# Changing an antibody Fv against a histidine kinase internal region

The binder covers a largely helical surface, where polar side chains lie next to leucines and a tyrosine, and reaches onto a neighbouring proline-containing loop. This surface belongs to a Bacteroidota protein containing a signal transduction histidine kinase internal region domain.

Target sequence: MAGELKFAETYVRLQQTRFERGLLVNFLVPEEYYHRKIAPVTLQNMIENAIKHNIIDEESPLEIDIYSEDDYIVVRNNLQKKNFVETSNRQGLNNLQSLYHYLSDRAVEIEENKNYFMVKIPLL

Starting Fv: VH: EVKLQESGAELVKPGASVKLSCKASGYNIEDYFMDWVKQRPGQGLEWIGNILPYFDLTNYNEKFKNKATLTVDTSSSTAYMQLSSLTSDDSAVYYCARMIIGLYFDDDYQEAFWGQGTSVTVSS VL: DIVMTQSQKFMSTSVGDRVSITCKASQNINDNLSWYQQKPGKSPKPLIYWADSRHTGVPDRFTGSRSGTDFTLTISNVQSEDLADYFCEQIYGKTATFGAGTKLELK

Modelled complex:
């Protein structure tokens, strides 16, 4: 976990040189979870997914929250959908769900409503 | 380019064991599920099990749990399947296949790849 | 275990026809279904993954679709090289399972 969080933070800093104040990412995972496991690159892939599918600008910032809940890591963003987004998002989410079916008895949970998109990833 | 090269045909006696190999090239064998599949002459496909080396994770079809043992040597990029206590029912072609599920969600690598198959003949 | 049912073992067709091969899952498997083509003496050739995505090099005449637990492989403008066995596979559960196969033959 600690390594994945550090990798995700580095990725976010790189993206913030491009998007500046249009991209806000809050890392809210308590240190007690840092020894827990997730599959490699999972957090970066979910952050990239949020960036790819949403409008990002300083007047309407994309806000991504990364936190823990009930033995899950949650990646949640506000919805600012782009008009021309390709649907390849489905294949990445399918792979994530399928991978975690092998790794855990708990499933990856995906929720989308009018206000947000959320992926809940079970801790291993 | 991804390639799976399986070991040569085997002619074995009942009660013996055999160890089949599947050499992977063009990707990191640690990062994707390697599946093993049985096909008896003129019959359909039976899933034996899979292995994801990164997590040291194996899954077996219950039918094959006491028949097959799956391993990977990452330093040689080679997957192995040992079949024990061979009977005539074990005479078949055995395939290795790298499945689309893995640690990475790169669209360029989200394809399945199959070996050419290894024929095993158990004769009394 | 998740049972994959291909109800038709054989289908007869002519070159240029449109055919549909079906596969039914015994429970919800989301889009976790692949289609394979197999010719005698050859390994299975991947055609479709995630229910409707074509593998590289698969002709546009092959299309996959899903309605609930019912999955369809459609071959438009059938060619002589398309005469083969066709299998579905689910990869939703911890144990994968195959359909029994459908053999596509000339009339």
């Amino acid at each position: 976990m600690a390594g994945e969080l550090k990798f995700a933070e580095t990725y976010v800093r790189l993206q913030q040189t491009r998007f500046e104040r249009g991209l806000l990412v809050n890392f809210l995972v308590p240190e007690e979870y840092y020894h827990r496991k997730i599959a490699p690159v999972t957090l970066q892939n979910m952050i990239e997914n949020a960036i790819k599918h949403n409008i990002i600008d300083e007047e309407s910032p994309l806000e991504i929250d990364i936190y823990s809940e009930d033995d899950y890591i949650v990646v949640r963003n506000n919805l600012q959908k782009k008009n021309f987004v390709e649907t390849s998002n489905r294949q990445g989410l399918n792979n994530l769900q399928s991978l975690y079916h092998y790794l855990s008895d708990r499933a990856v949970e995906i929720e989308e409503n009018k206000n947000y998109f959320m992926v809940k990833i079970p801790l291993l | 380019e991804v390639k799976l090269q399986e070991s040569g045909a085997e002619l074995v006696k009942p009660g013996a064991s055999v160890k089949l190999s599947c050499k992977a090239s063009g990707y990191n064998i640690e990062d994707y599920f390697m599946d093993w599949v049985k096909q008896r002459p003129g019959q359909g496909l039976e899933w034996i099990g899979n292995i994801l080396p990164y997590f040291d994770l194996t899954n077996y079809n219950e039918k094959f749990k006491n028949k097959a043992t799956l391993t990977v040597d990452t330093s040689s990029s080679t997957a192995y399947m040992q079949l024990s206590s061979l009977t005539s029912d074990d005479s078949a072609v055995y395939y290795c296949a790298r499945m689309i599920i893995g640690l990475y969600f790169d669209d360029d690598y989200q394809e399945a790849f199959w070996g050419q198959g290894t024929s095993v003949t158990v004769s009394s | 275990d998740i049972v994959m049912t291909q109800s038709q073992k054989f289908m007869s067709t002519s070159v240029g026809d449109r055919v549909s091969i079906t596969c039914k899952a015994s429970q919800n498997i989301n889009d976790n279904l692949s289609w394979y083509q197999q010719k005698p003496g050859k390994s299975p050739k991947p055609l479709i993954y995630w229910a409707d995505s074509r593998h590289t090099g698969v002709p546009d005449r092959f299309t996959g679709s899903r309605s609930g637990t019912d999955f369809t492989l459609t071959i438009s403008n059938v060619q002589s090289e398309d005469l083969a066995d066709y299998f579905c596979e689910q990869i939703y559960g911890k144990t994968a399972t195959f359909g029994a196969g459908t053999k596509l033959e000339l009339k």

All structures and outcomes here are model predictions, not experimental results. Binder residues carry H: or L: for the heavy or light chain and are numbered sequentially along each chain. Target residues have no prefix.

## Contacts along the target helix

H:G102L/L:N32Q makes predicted binding stronger than that of the starting design. In CDR-H3, H:L102 keeps the backbone hydrogen bond that glycine makes to N95. In CDR-L1, the longer glutamine retains the bond to S98 and also reaches the backbone of N94. Elsewhere, H:F33 gains packing on L99, H:I101 on Y102 and H:Y104 on P40, while H:F105 leaves N45.

Extra reach and a less flexible loop could both help, but their effects cannot be separated here. This variant becomes the current lead.

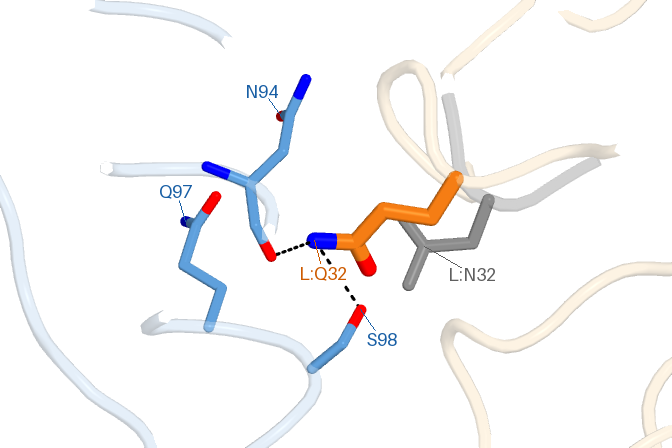
L:N32Q beside N94, Q97 and S98, with the old side chain gray, the new one orange and target residues blue. The close-ups each come from a single predicted structure, whose polar contacts are dashed; a bond that most other predictions lack is treated as absent in the text.

Binding to the target under H:N59L is predicted to be impaired. This CDR-H2 position packs on Y102 as either asparagine or leucine, so the contacts do not explain the loss. A polar amide may simply suit the site better, and the lead keeps it.

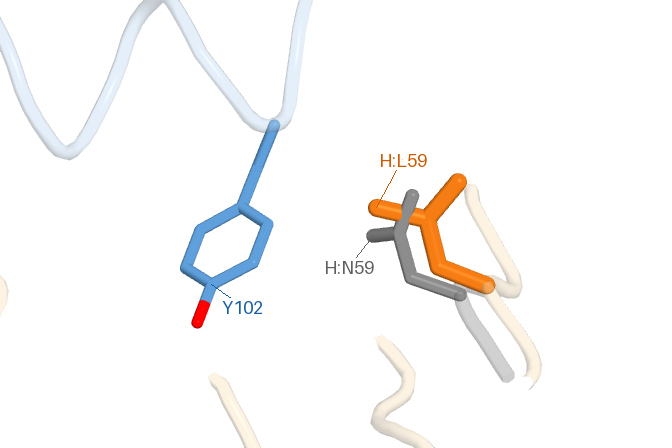
H:N59L beside target Y102.

The H:F105N variant is set against the current lead, and its modelled binding is far inferior. The CDR-H3 phenylalanine lies against Q91, G92 and N95. Asparagine still touches G92 and N95 and adds hydrogen bonds involving N45 and G92, but the Q91 packing goes, as does the L:I91 backbone bond to S98. Glycine leaves a helix surface open for a flat ring to cover, and small polar contacts seem a poor substitute. H:F105 stays.

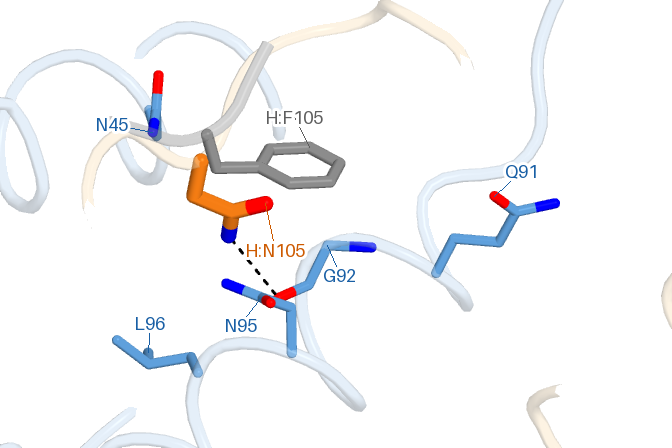
H:F105N with target N45, Q91, G92, N95 and L96.

## The light chain and CDR-H3

As a variant of the current lead, L:I91L is predicted to bind about equally well. Both CDR-L3 residues hydrogen-bond to S98 through the backbone, which need not depend on how the side chain branches. The H:Q110 bond to N95 disappears at no evident cost. The lead is unchanged.

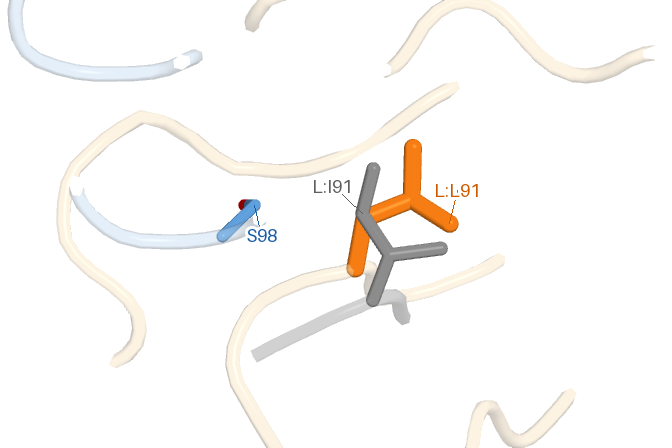
L:I91L beside target S98.

If H:D108S/L:S53N is applied, binding is expected to stay roughly flat. Neither aspartate nor serine at this CDR-H3 position holds a steady target contact, so removing the charge breaks nothing directly. In CDR-L2, asparagine takes over serine's hydrogen bond to Q91. Neither change is kept.

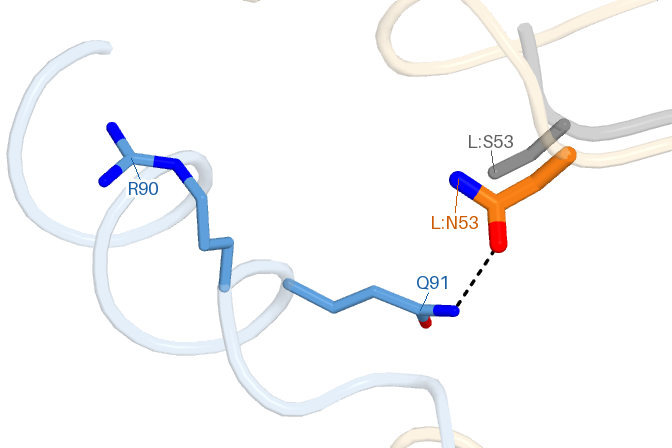
L:S53N near target R90 and Q91.

The computed binding call for H:I101Y/H:F105V is a large loss. In the lead, H:I101 fits against S98, L99 and Y102, while H:F105 covers Q91, G92 and N95. The variant cannot be placed reliably on the target, so its contacts are unknown. Tyrosine may crowd one site while valine underfills the other, but neither can be blamed alone. The pair is dropped.

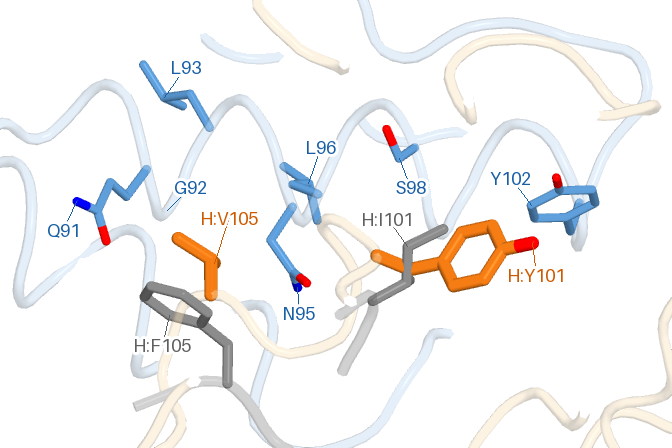
H:I101Y/H:F105V laid onto the lead's pose, with target Q91, G92, L93, N95, L96, S98 and Y102.

H:D108S/L:I91L makes predicted binding essentially no different. H:S108, like the aspartate, has no lasting contact, and L:L91 preserves the backbone bond to S98. This agrees with the earlier variants containing these changes, and the lead stands.

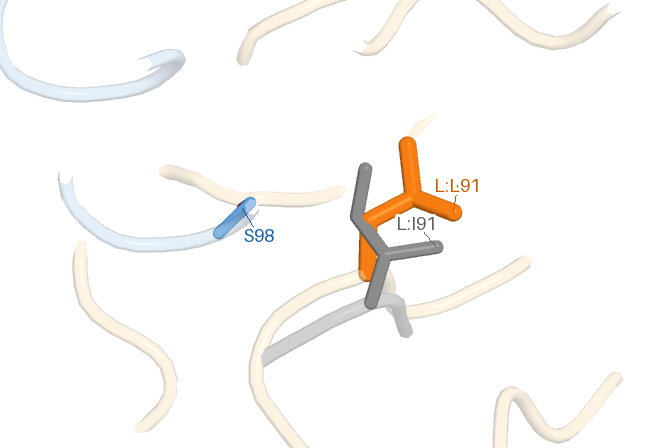
L:I91L, from the paired variant, beside target S98.

Modelled binding under L:W50K is severely impaired. The CDR-L2 tryptophan spreads over Q91, N94 and N95, with a backbone hydrogen bond to R90. With lysine, no dependable binding arrangement emerges. A flexible, charged chain probably cannot replace the broad indole face, and nearby R90 may repel it. Even a polar patch can favor an aromatic partner, and the tryptophan is retained.

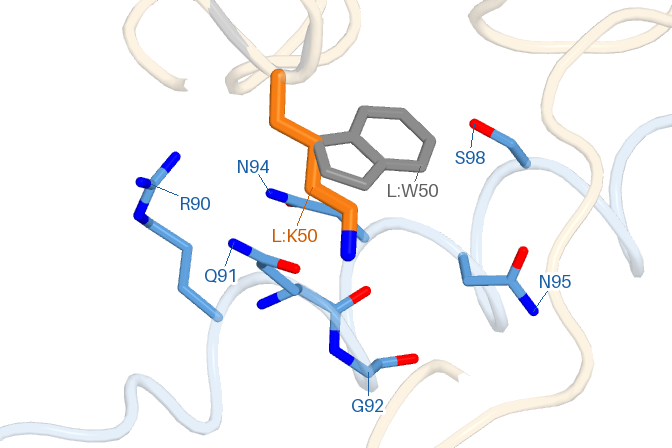
L:W50K laid onto the lead's pose, with target R90, Q91, G92, N94, N95 and S98.

Set against the current lead, L:S53N alone is practically indistinguishable in predicted binding. Asparagine keeps the hydrogen bond to Q91 and adds some packing there, while H:Q110 loses its bond to N95. Either small polar residue seems adequate, so serine remains.

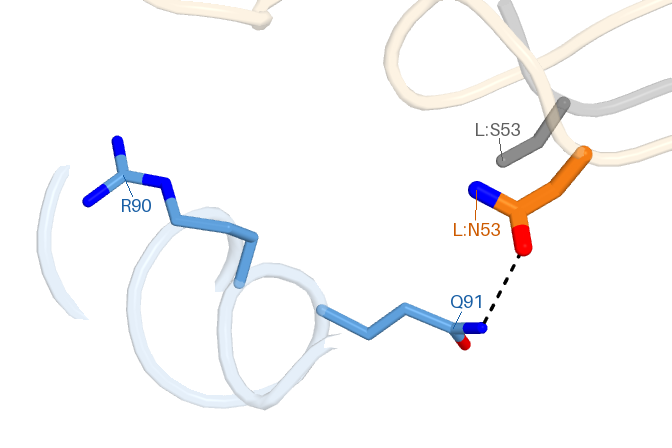
L:S53N with target R90 and Q91.

As a variant of the current lead, H:I101F is predicted to be a far weaker binder. Isoleucine sits against S98, L99 and Y102, whereas the phenylalanine variant has no trustworthy placement. Hydrophobicity alone is apparently not enough. A site too tight for an aromatic ring would fit both this result and the earlier pair containing H:I101Y. The lead keeps isoleucine.

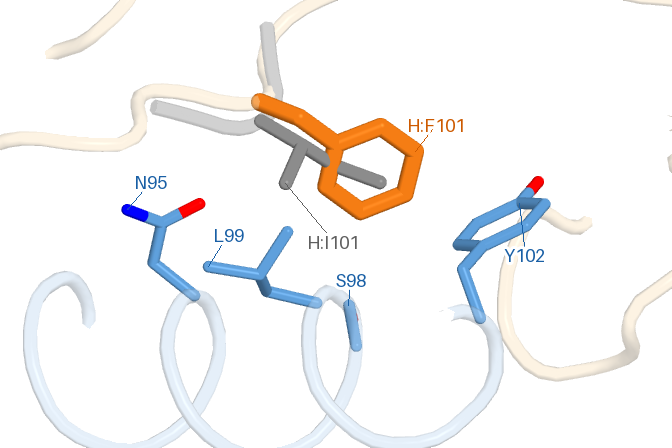
H:I101F with target N95, S98, L99 and Y102.

## Around target Y102 and L103

If H:F55A is applied, binding is expected to fall sharply. In the current lead, this CDR-H2 ring rests on target L103. Cutting it back to a methyl group leaves the model unsure how the partners meet, plausibly because a hydrophobic anchor is gone. The change is discarded.

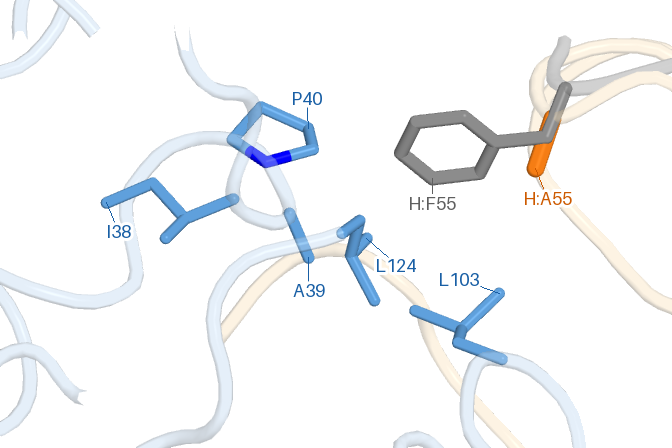
H:F55A laid onto the lead's pose, with target I38, A39, P40, L103 and L124.

The computed binding call for H:L57V is a gain. Leucine at this CDR-H2 position packs on Y102, while the shorter valine only grazes Y102 and L103. The new contacts appear elsewhere: H:F55 reaches K37, H:N59 hydrogen-bonds to the Y102 backbone, and L:Q32 bonds to Q97. Trimming the side chain may let its neighbours settle more closely. H:L57V joins the current lead.

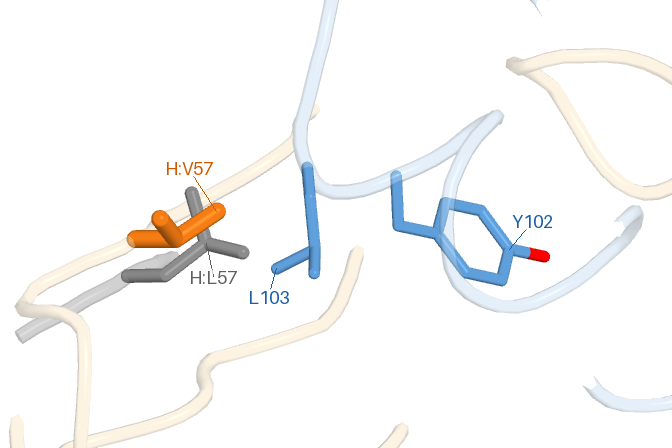
H:L57V beside target Y102 and L103.

On this new background, L:I91L makes predicted binding stronger. Isoleucine packs on S98 and makes a backbone hydrogen bond to it, but with leucine the backbone bond goes to Y102. L:N30 and L:D31 now pack on N94, and L:D31 also hydrogen-bonds to it. In exchange, the heavy chain gives up H:I101 packing on S98, the H:D107 salt bridge to K52 and the H:Q110 bond to N95.

The same change is neutral before H:L57V, which suggests that valine permits a slightly different seating that leucine can exploit. L:I91L is carried forward.

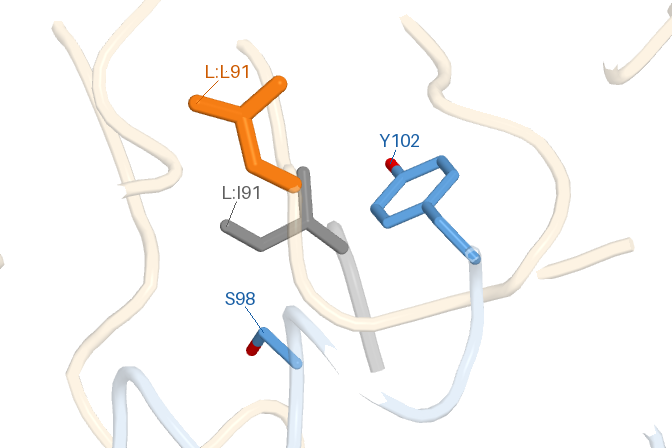
L:I91L with target S98 and Y102.

Predicted binding under H:F55L is greatly impaired. Phenylalanine now spans target K37, A39, L103 and L124, and leucine reaches only L103. Although H:L103 picks up L99, the contacts of H:F105 with Q91 and L:L91 with Y102 are lost, along with L:D31 packing on N94. Taken with the alanine result, this suggests that the site needs the ring's full breadth. H:F55 stays.

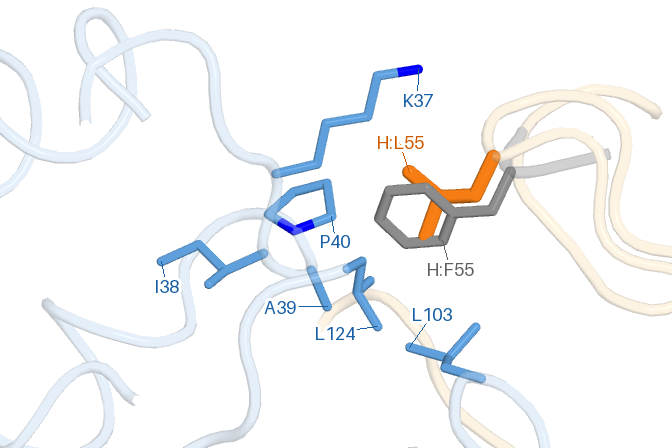
H:F55L with target K37, I38, A39, P40, L103 and L124.

Compared with the current lead, H:L52Q is inferior in modelled binding. This CDR-H2 leucine only brushes target L103, and glutamine makes no stable contact. However, H:Y54 and H:L103 both lose P40, and H:F55 loses A39. The leucine may support the surrounding hydrophobic residues in a way that a polar amide cannot, and it is retained.

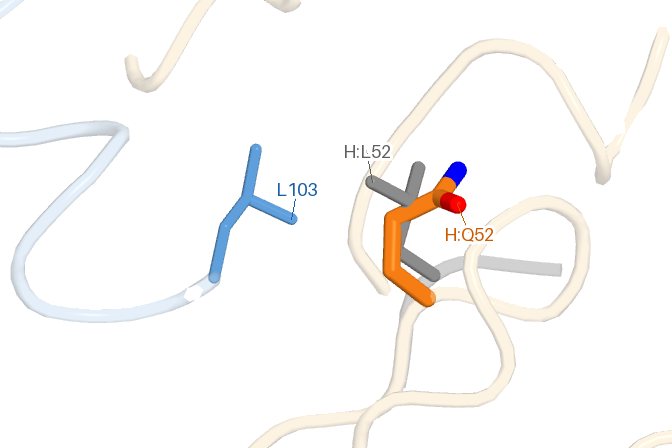
H:L52Q near target L103.

As a variant of the current lead, H:F33V/L:A96L is predicted to bind much more weakly. The CDR-H1 phenylalanine packs on L99 and Y102, while valine scarcely reaches L99. In CDR-L3, alanine and leucine alike only skim Y102. H:L52 gains packing on Y102 and L103, and H:F55 on I38, but H:I101 leaves Y102, and the bonds from L:N30 to Q97 and L:D31 to N94 break. Losing the ring is a plausible cause, though added bulk in CDR-L3 cannot be excluded. Neither change is kept.

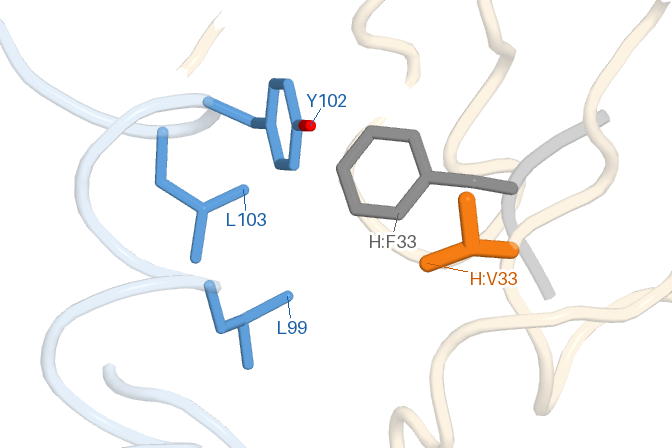
H:F33V with target L99, Y102 and L103.

## The interface as a whole

The best design is H:L57V/H:G102L/L:N32Q/L:I91L. It is predicted to bind far better than the start, with a confidently modelled interface.

Final Fv: VH: EVKLQESGAELVKPGASVKLSCKASGYNIEDYFMDWVKQRPGQGLEWIGNILPYFDVTNYNEKFKNKATLTVDTSSSTAYMQLSSLTSDDSAVYYCARMIILLYFDDDYQEAFWGQGTSVTVSS VL: DIVMTQSQKFMSTSVGDRVSITCKASQNINDQLSWYQQKPGKSPKPLIYWADSRHTGVPDRFTGSRSGTDFTLTISNVQSEDLADYFCEQLYGKTATFGAGTKLELK

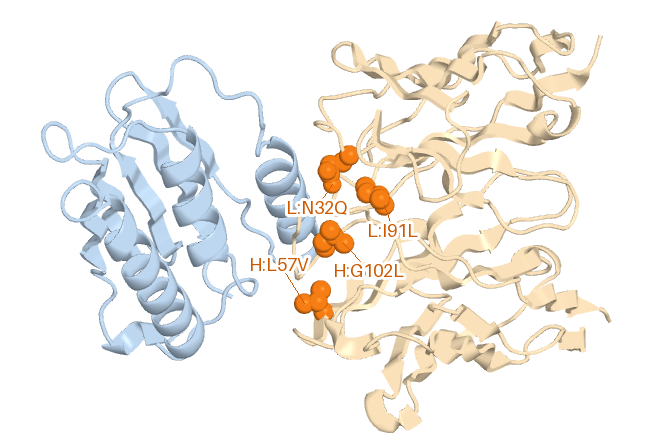
The final complex, with the target pale blue, the binder pale orange and side chains that differ from the start as orange spheres.

The predictions favor broad aromatic faces at H:F55, over target K37, A39, L103 and L124, and at H:F105 and L:W50, around Q91. H:F33 on L99 and Y102 probably belongs with them, although it is changed only in a pair. Aliphatic residues are preferred nearby: isoleucine at H:101, leucine at H:52, and the shorter valine at H:57, with leucine at L:91 once that valine is present.

Polar contacts complete the modelled fit, with H:N59 bonding to the Y102 backbone and CDR-L1 to N94, Q97 and S98. L:Q32 and H:L102 are supported only as a pair, while H:D108 and L:S53 tolerate the polar replacements tried. The predictions argue against replacing the aromatic anchors with smaller or charged side chains, putting a ring at H:101, placing leucine at H:59 or placing glutamine at H:52.